# Fitting a nanobody to the helices of SoxS

How do you grip a protein surface where acids, bases and greasy side chains sit side by side? Covering the nonpolar patches helps, but burying a charge without a partner is costly. That was the problem posed by a largely helical site on SoxS, the superoxide response transcriptional regulator of Enterobacterales. None of the binders here was made or tested, so every structure and outcome is a computed prediction.

The target sequence: MSHQQIVQTLIEWIDEHIDQPLNIDVVARKSGYSKWYLQRMFRQVMHQTLGDYIRQRRLSMAAVELRTTQRPIFDIAMDLGYVSQQTFSRVFRREFDRTPSDYRHQISA

The starting nanobody: QVQLVETGGGLVQPGGSLRLSCTASGFEIRILAMTWYRQAPGKQRELVAVIKSGRNRTNYTDSVRGRFTISRDNTKNMVYLQMNSLKPEDTAVYYCNVDARDSWGQGTQVTVSS

Predicted structure:
Amino acid sequence: MSHQQIVQTLIEWIDEHIDQPLNIDVVARKSGYSKWYLQRMFRQVMHQTLGDYIRQRRLSMAAVELRTTQRPIFDIAMDLGYVSQQTFSRVFRREFDRTPSDYRHQISA
Amino acid sequence: QVQLVETGGGLVQPGGSLRLSCTASGFEIRILAMTWYRQAPGKQRELVAVIKSGRNRTNYTDSVRGRFTISRDNTKNMVYLQMNSLKPEDTAVYYCNVDARDSWGQGTQVTVSS
């Protein structure tokens, strides 16, 4: 398999398990690659670290949940693997420049 | 450089059907959530349907559930909305959207009228 194919397979697996504790050790065990080689492949293909990718995917999925459901923000944060709503809100605001509540309600054209 | 172009709208009688298409360029939709929104005159833009990445995980607003079907073709980088049993209250401009971001195309007009 090419590095692009390997990374694509891993990305799909990560997406399916994004609501669980994920870090480089977990992904390395799943893939059978060393942590160093895995990070090298991610940088080559995705131009970012695995950790940054997981964080960005969790934030993007949260943004989708906020605007496509009425689920409580606490439940969204917990289901996507955040340890607390406080942590989720801080990370979300840093990335989206708005609180989760504001982001949910500011979709008018 | 990201662009979304909606097509397939038109005038249709109540009970009719239309299929909307959304062509994405400048990015791959395979790992992204894609949504359809609609905006009727004088109203706020509202969710219609979402399709998430990886598998066909879909959700719909209650008023269209069972009548509309969202689908995607990752090889063509396209998203579709099959709209059946159309009602006058479905009249709106329909927009596709990526990862619920605040980036919108021109949309496609759907008009359901006798």
């Amino acid at each position: 398999m090419s590095h692009q194919q390997i990374v694509q397979t891993l990305i799909e697996w990560i997406d399916e398990h994004i609501d669980q504790p994920l870090n480089i050790d977990v992904v390395a065990r799943k893939s059978g690659y060393s942590k160093w080689y895995l990070q090298r492949m991610f940088r080559q293909v995705m131009h970012q670290t695995l950790g940054d990718y997981i964080r960005q995917r969790r934030l993007s999925m949260a943004a989708v949940e906020l605007r496509t459901t009425q689920r409580p923000i606490f439940d969204i944060a917990m289901d996507l693997g955040y340890v607390s709503q406080q942590t989720f809100s801080r990370v979300f605001r840093r990335e989206f420049d708005r609180t989760p509540s504001d982001y949910r309600h500011q979709i008018s054209a | 450089q990201v662009q979304l172009v909606e097509t397939g709208g038109g005038l249709v009688q109540p009970g009719g059907s239309l299929r909307l298409s959304c062509t994405a360029s400048g990015f791959e939709i395979r790992i992204l959530a894609m949504t359809w929104y609609r905006q009727a005159p004088g109203k706020q833009r509202e969710l219609v349907a979402v399709i998430k990445s990886g598998r066909n995980r879909t959700n719909y607003t209650d008023s269209v559930r069972g009548r509309f079907t969202i689908s995607r073709d990752n090889t063509k980088n396209m998203v579709y909305l099959q709209m059946n049993s159309l009602k006058p209250e479905d009249t709106a401009v329909y927009y596709c959207n990526v990862d619920a971001r605040d980036s919108w195309g021109q949309g496609t007009q759907v008009t359901v009228s006798s």

Numbering runs sequentially along each chain, without an antibody scheme. All mutations were in the binder, and each variant was built on the best design so far.

## 1. D99N/R101S

We begin in CDR3, with D99→N/R101→S. D99 grazed the target around R57, V64 and Y103, while R101 rested against target F96. Following these mutations, the binder was predicted to bind more weakly than the starting design. No reliable pose emerged. Both residues had lost their charge, and either loss could have been responsible.

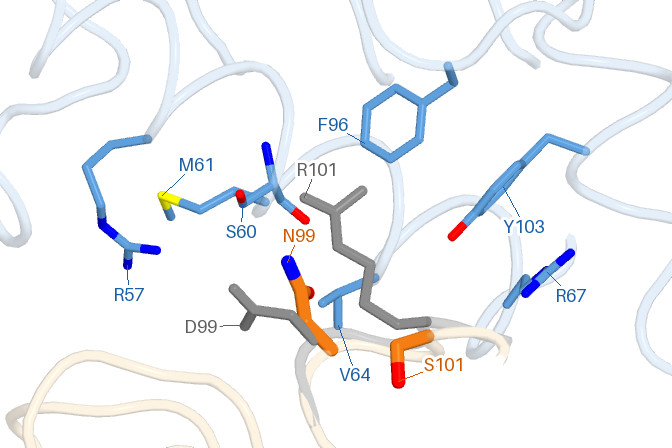
D99→N/R101→S laid onto the earlier pose near target R57, V64, F96 and Y103, with old side chains gray, new ones orange and target residues blue. Throughout, dashed lines are the polar contacts of just the one model drawn; only those that persist from model to model count as bonds in the text.

## 2. A100W

Between those residues came A100→W. The alanine lay against target V64 and R67, and its backbone hydrogen-bonded to target R67 and Y103. The variant's predicted affinity came out behind the starting design's. Its placement was uncertain, but a backbone held so close to the target plausibly left little room for an indole ring.

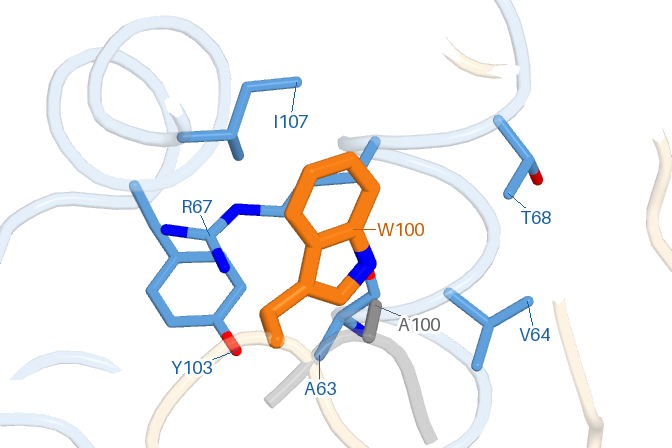
A100→W laid onto the earlier pose, among target V64, R67 and Y103.

## 3. R55H/A100P

R55→H/A100→P changed a CDR2 arginine that brushed target E16, along with that same alanine. The pair was expected to leave the binder less able to bind, and gave no dependable pose. Proline lacks a backbone NH to donate, and histidine is mostly uncharged, so either might have hurt.

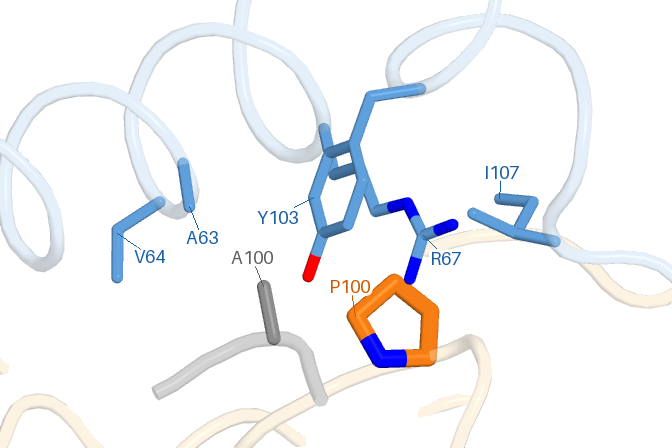
A100→P laid onto the earlier pose, beside target V64, R67 and Y103.

## 4. A33Y

In CDR1, A33→Y replaced a methyl group touching target V64 with an aromatic ring. Benchmarked against the starting design, the variant ranked about equally for predicted binding. Without a trustworthy pose, we could not say where the ring went. The alanine stayed.

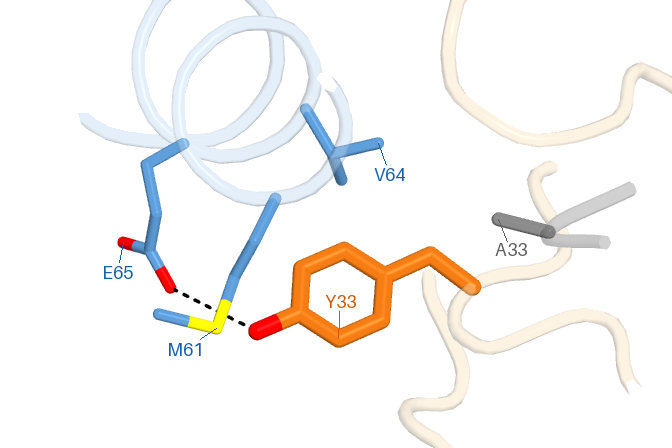
A33→Y with target M61, V64 and E65.

## 5. I31P/S53T

I31→P/S53→T involved two loops. In CDR1, the backbone of I31 hydrogen-bonded to target R57, and in CDR2, S53 skimmed target D15 and R57. With this pair, predicted binding came out stronger, making it the best design so far.

P31 preserved the hydrogen bond, and T53 still only grazed D15, so the contacts did not explain the gain. Both new residues restrict backbone motion and may have steadied the loops, but neither could be credited alone.

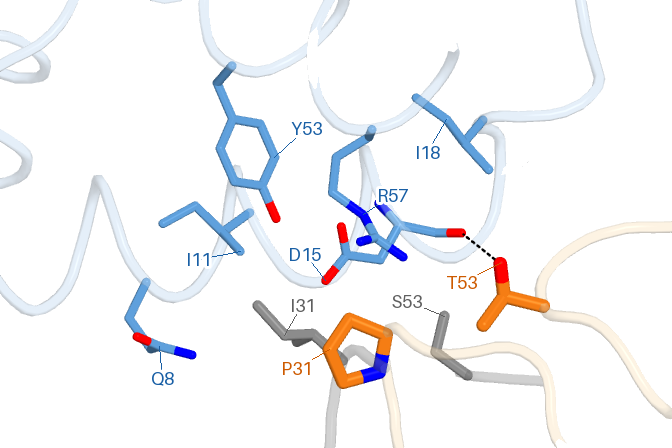
I31→P/S53→T near target D15, Y53 and R57.

## 6. A33L

A33→L returned to the alanine on target V64, now with a branched hydrocarbon. Following this mutation, the binder was predicted to bind far more weakly than the best design so far, and had no reliable pose. Crowding is tempting to blame, but the larger tyrosine had been tolerated in the starting design. Size alone was no explanation.

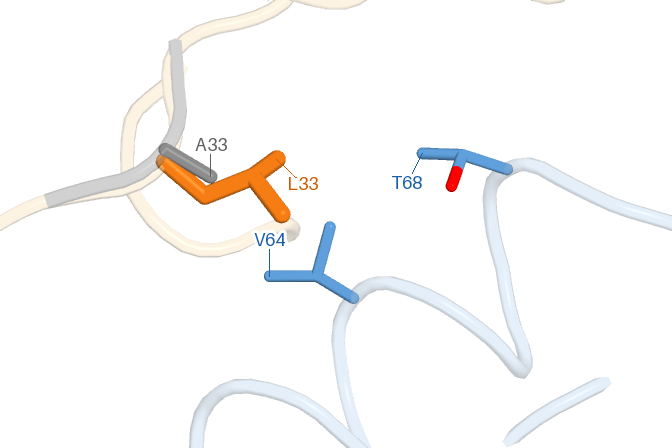
A33→L laid onto the earlier pose, next to target V64 and T68.

## 7. R101Q

R101→Q neutralized a CDR3 arginine that, at this stage, only brushed target R67 and Y103. The variant's computed affinity came out far behind that of the best design so far. No convincing pose was found, and such faint contacts hardly accounted for the drop. Arginine's reach or charge may have supported the loop, which would also fit the earlier result with serine here.

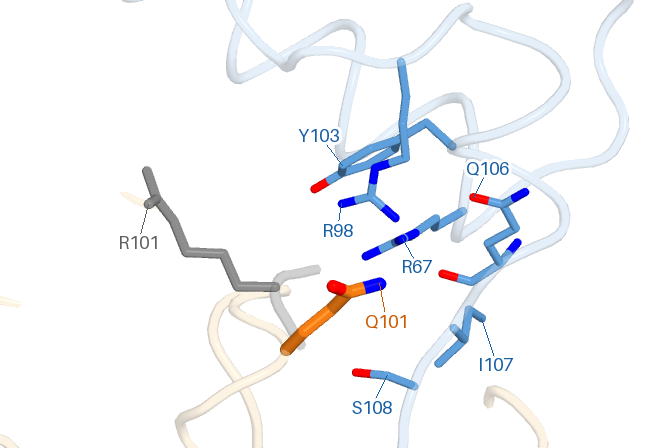
R101→Q laid onto the earlier pose, near target R67, R98 and Y103.

## 8. R30K/G54K

R30→K/G54→K put lysines near the target's acids. R30 in CDR1 leaned on target E12, and G54 in CDR2 made glancing contact with target E16. The pair was expected to leave the binder much less able to bind, and its pose was unresolved. Opposite charge was evidently not enough. Losing arginine's flat guanidinium, or fitting a long chain into the CDR2 turn, could each have been costly.

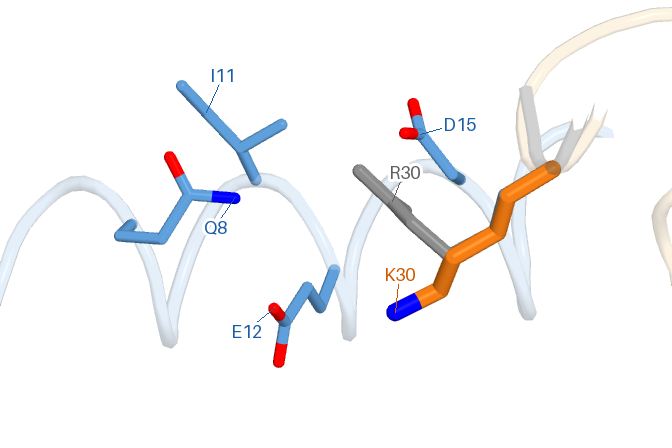
R30→K laid onto the earlier pose, by target Q8, E12 and D15.

## 9. R55K/D102Y

Next came R55→K/D102→Y. R55 was still just brushing target E16, whereas D102 in CDR3 formed salt bridges with target R67 and R98 and touched S108. Benchmarked against the best design so far, the variant ranked far lower for predicted binding, with no dependable pose. I would suspect the tyrosine, which cannot balance those arginines' charge, although the lysine could have contributed.

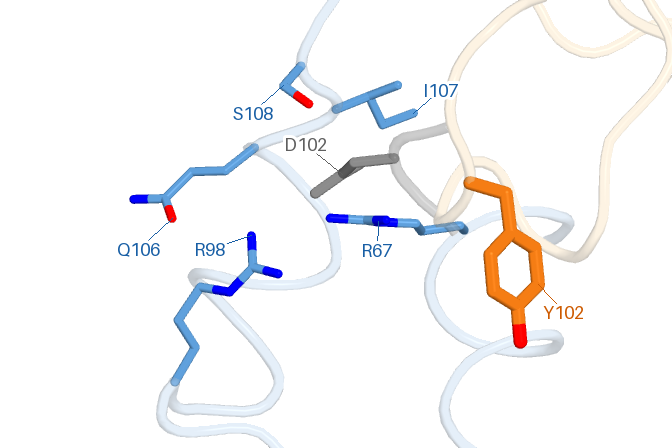
D102→Y laid onto the earlier pose, facing target R67, R98 and S108.

## 10. I29N

I29→N made a CDR1 residue small and polar where isoleucine had no consistent contact with the target. With this mutation, predicted binding came out far stronger, and the variant became the best design so far.

N29 settled against target R57, and its neighbors rearranged. The backbone hydrogen bond to that arginine passed from binder P31 to R30, while binder L32 gained contact with target D15 and R57. Replacing the isoleucine seemed to let the whole loop seat differently.

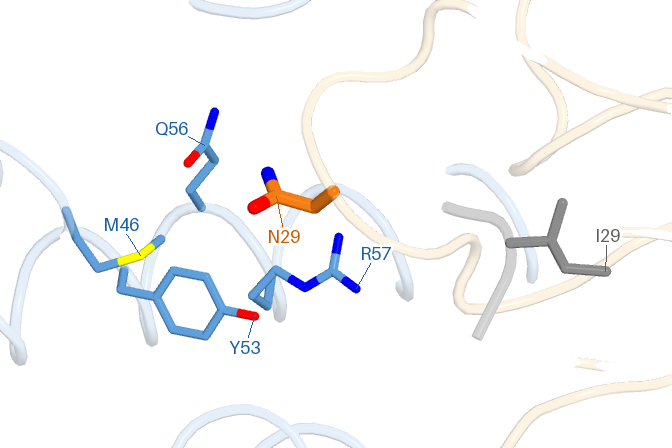
I29→N with the old binder laid onto the new pose, near target Y53, Q56 and R57.

## 11. L32I/A100L

L32→I/A100→L altered two nonpolar contacts. L32 lay across target D15, R57, S60 and M61, and A100 retained its place at target V64, R67 and Y103. Following these mutations, the binder was predicted to bind far more weakly than the best design so far.

I32 kept only R57 and M61. L100 still touched V64 and R67, but its backbone hydrogen bonds were gone. Binder N29 also left target R57, R101 left target F96, and D102 lost its salt bridge to target R67. Extra bulk may have pried CDR3 away, as suspected for tryptophan, though both mutations were implicated.

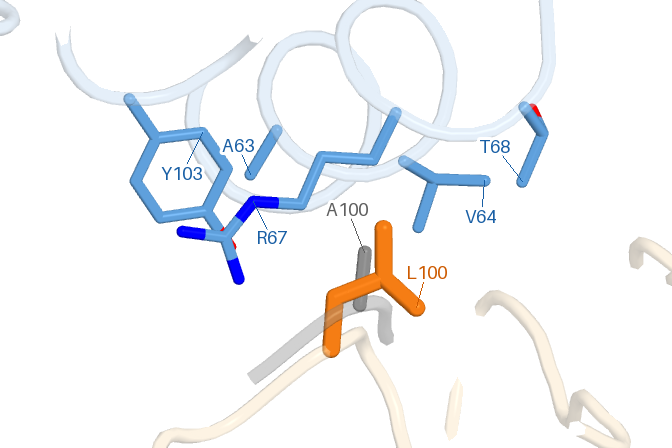
A100→L among target V64, R67 and Y103.

## 12. L32A/T53S

L32→A/T53→S trimmed that same leucine and a threonine that skimmed target D15, E16 and M61. The variant's predicted affinity came out behind that of the best design so far. S53 rested on D15, but A32 scarcely reached R57 and M61, and binder N29 lost its contact with target R57. Leucine's missing surface was the likelier cause, though it was not isolated.

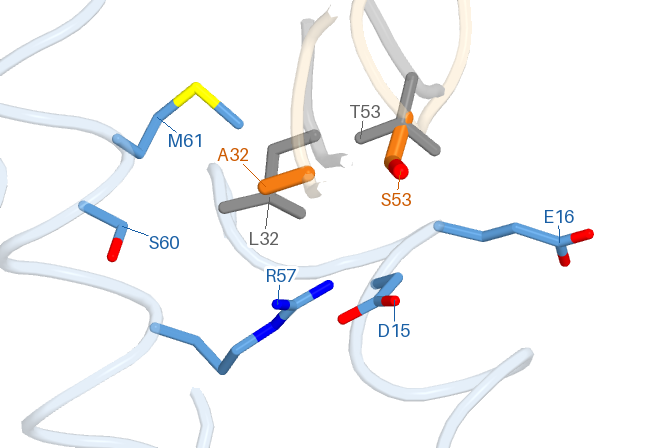
L32→A/T53→S with target D15, E16, R57 and M61.

## 13. G54P

G54→P exchanged the most flexible residue for the most constrained, at a CDR2 position whose backbone now hydrogen-bonded to target E16. The mutation was expected to leave the binder better able to bind, and it was carried into the best design so far.

The proline ring lay against target E16 and D19 in place of that bond. Binder T53 closed onto target D15, K52 onto M61, and framework Y37 onto I107. A compact ring probably fixed the turn in a useful shape, something the earlier lysine would not have offered.

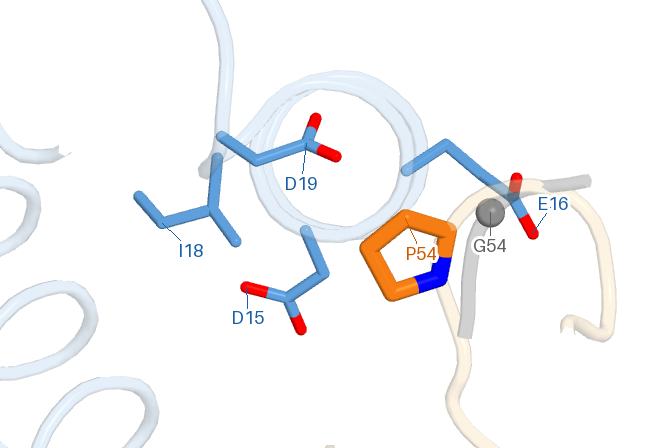
G54→P beside target D15, E16 and D19.

## 14. N29Q/A33D

N29→Q/A33→D lengthened the amide resting on target R57 and put an acid in place of the alanine on target V64. Benchmarked against the best design so far, the variant ranked far lower for predicted binding.

Yet its new contacts looked attractive. Q29 made a backbone hydrogen bond to target Q8, D33 formed a salt bridge with target R57 while still touching V64, and binder T53 hydrogen-bonded to that arginine too. Meanwhile, binder R30 lost its backbone bond to R57, and L32 came off D15 and R57. The pair apparently traded a well-seated CDR1 for less useful polar contacts.

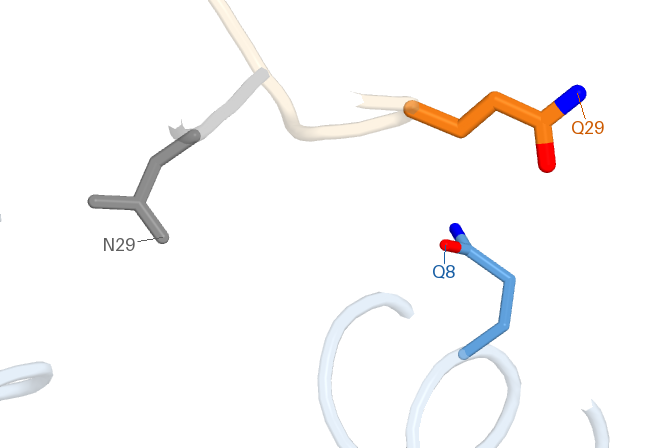
N29→Q with the old binder laid onto the new pose, near target Q8.

## 15. A100G

A100→G removed the methyl group lying on target V64 and R67. With glycine, predicted binding came out about equal to the best design so far, which kept its alanine. The packing disappeared, but the backbone bonds to target R67 and Y103 survived, and binder Y37 gained a hydrogen bond to the R67 backbone. This suggested that close backbone approach mattered more here than the methyl.

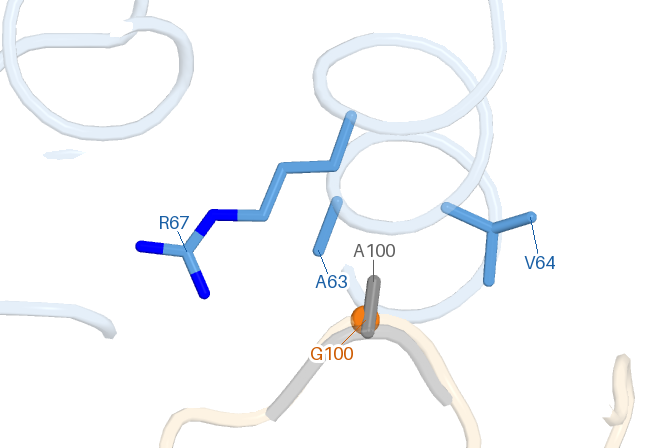
A100→G with target A63, V64 and R67.

## 16. N29G

N29→G deleted the side chain resting on target R57. Following this mutation, the binder was predicted to bind about as strongly as before, and asparagine was retained. G29 made no consistent target contact. The earlier gain therefore probably came from shedding isoleucine, or from the backbone shapes that asparagine and glycine both allow, more than from the amide's contact.

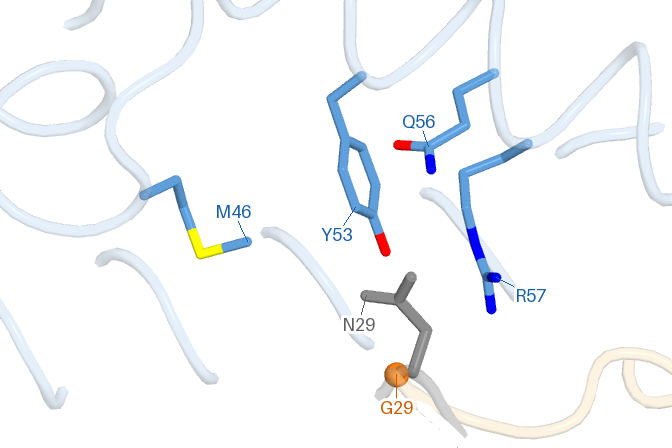
N29→G near target Y53, Q56 and R57.

## 17. T53I

T53→I made the CDR2 residue on target D15 wholly nonpolar. The variant's computed affinity came out about even with the best design so far, so threonine stayed. I53 still lay on D15, while contact with target M61 passed from binder K52 to P54. The hydroxyl appeared dispensable.

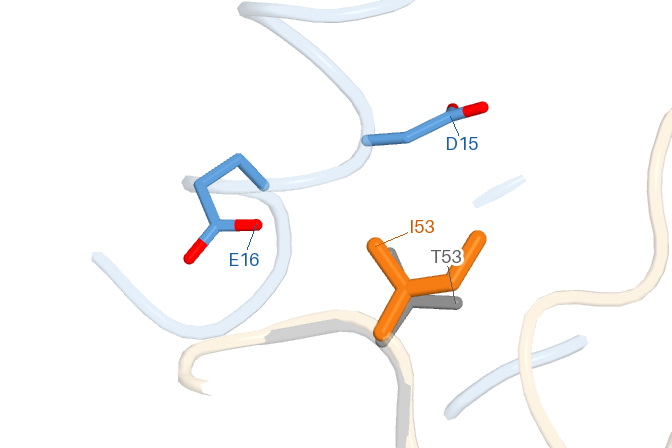
T53→I beside target D15 and E16.

## What SoxS asked of a binder

The best design overall was variant 13, carrying I29→N/I31→P/S53→T/G54→P. It was predicted to bind far better than the starting nanobody, with a confidently modelled interface.

Its sequence: QVQLVETGGGLVQPGGSLRLSCTASGFENRPLAMTWYRQAPGKQRELVAVIKTPRNRTNYTDSVRGRFTISRDNTKNMVYLQMNSLKPEDTAVYYCNVDARDSWGQGTQVTVSS

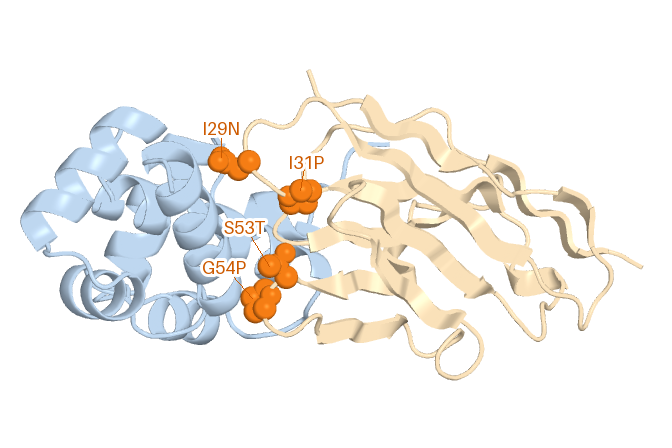
The whole final complex, with the target pale blue, the binder pale orange and side chains that differ from the start as orange spheres.

So what did the predictions favor? In CDR1, they favored asparagine or glycine at 29, the R30 backbone bonded to target R57, leucine at 32 spread between target D15 and M61, and alanine at 33 against target V64. Proline at 31 and threonine at 53 helped as a pair.

In CDR2, they favored proline at 54 against target E16 and D19, with threonine or isoleucine at 53. Positive charges met the target's acids: binder K52 paired with E65, and binder R55 and R57 with D19.

In CDR3, they favored alanine or glycine at 100, keeping the backbone near target R67 and Y103, arginine at 101 reaching target S60 and F96, and aspartate at 102 facing target R67 and R98. Framework residues completed the interface, with binder L47 on target T68, and Y37, R45 and W104 along target I107 to A109.

The predictions argued against leucine at 33 and glutamine at 101. Every variant with a larger residue at 100, or with L32 or D102 replaced, also fared worse, though most carried a second mutation. Above all, they favored well-seated loops, and a new salt bridge did not make up for disturbing one.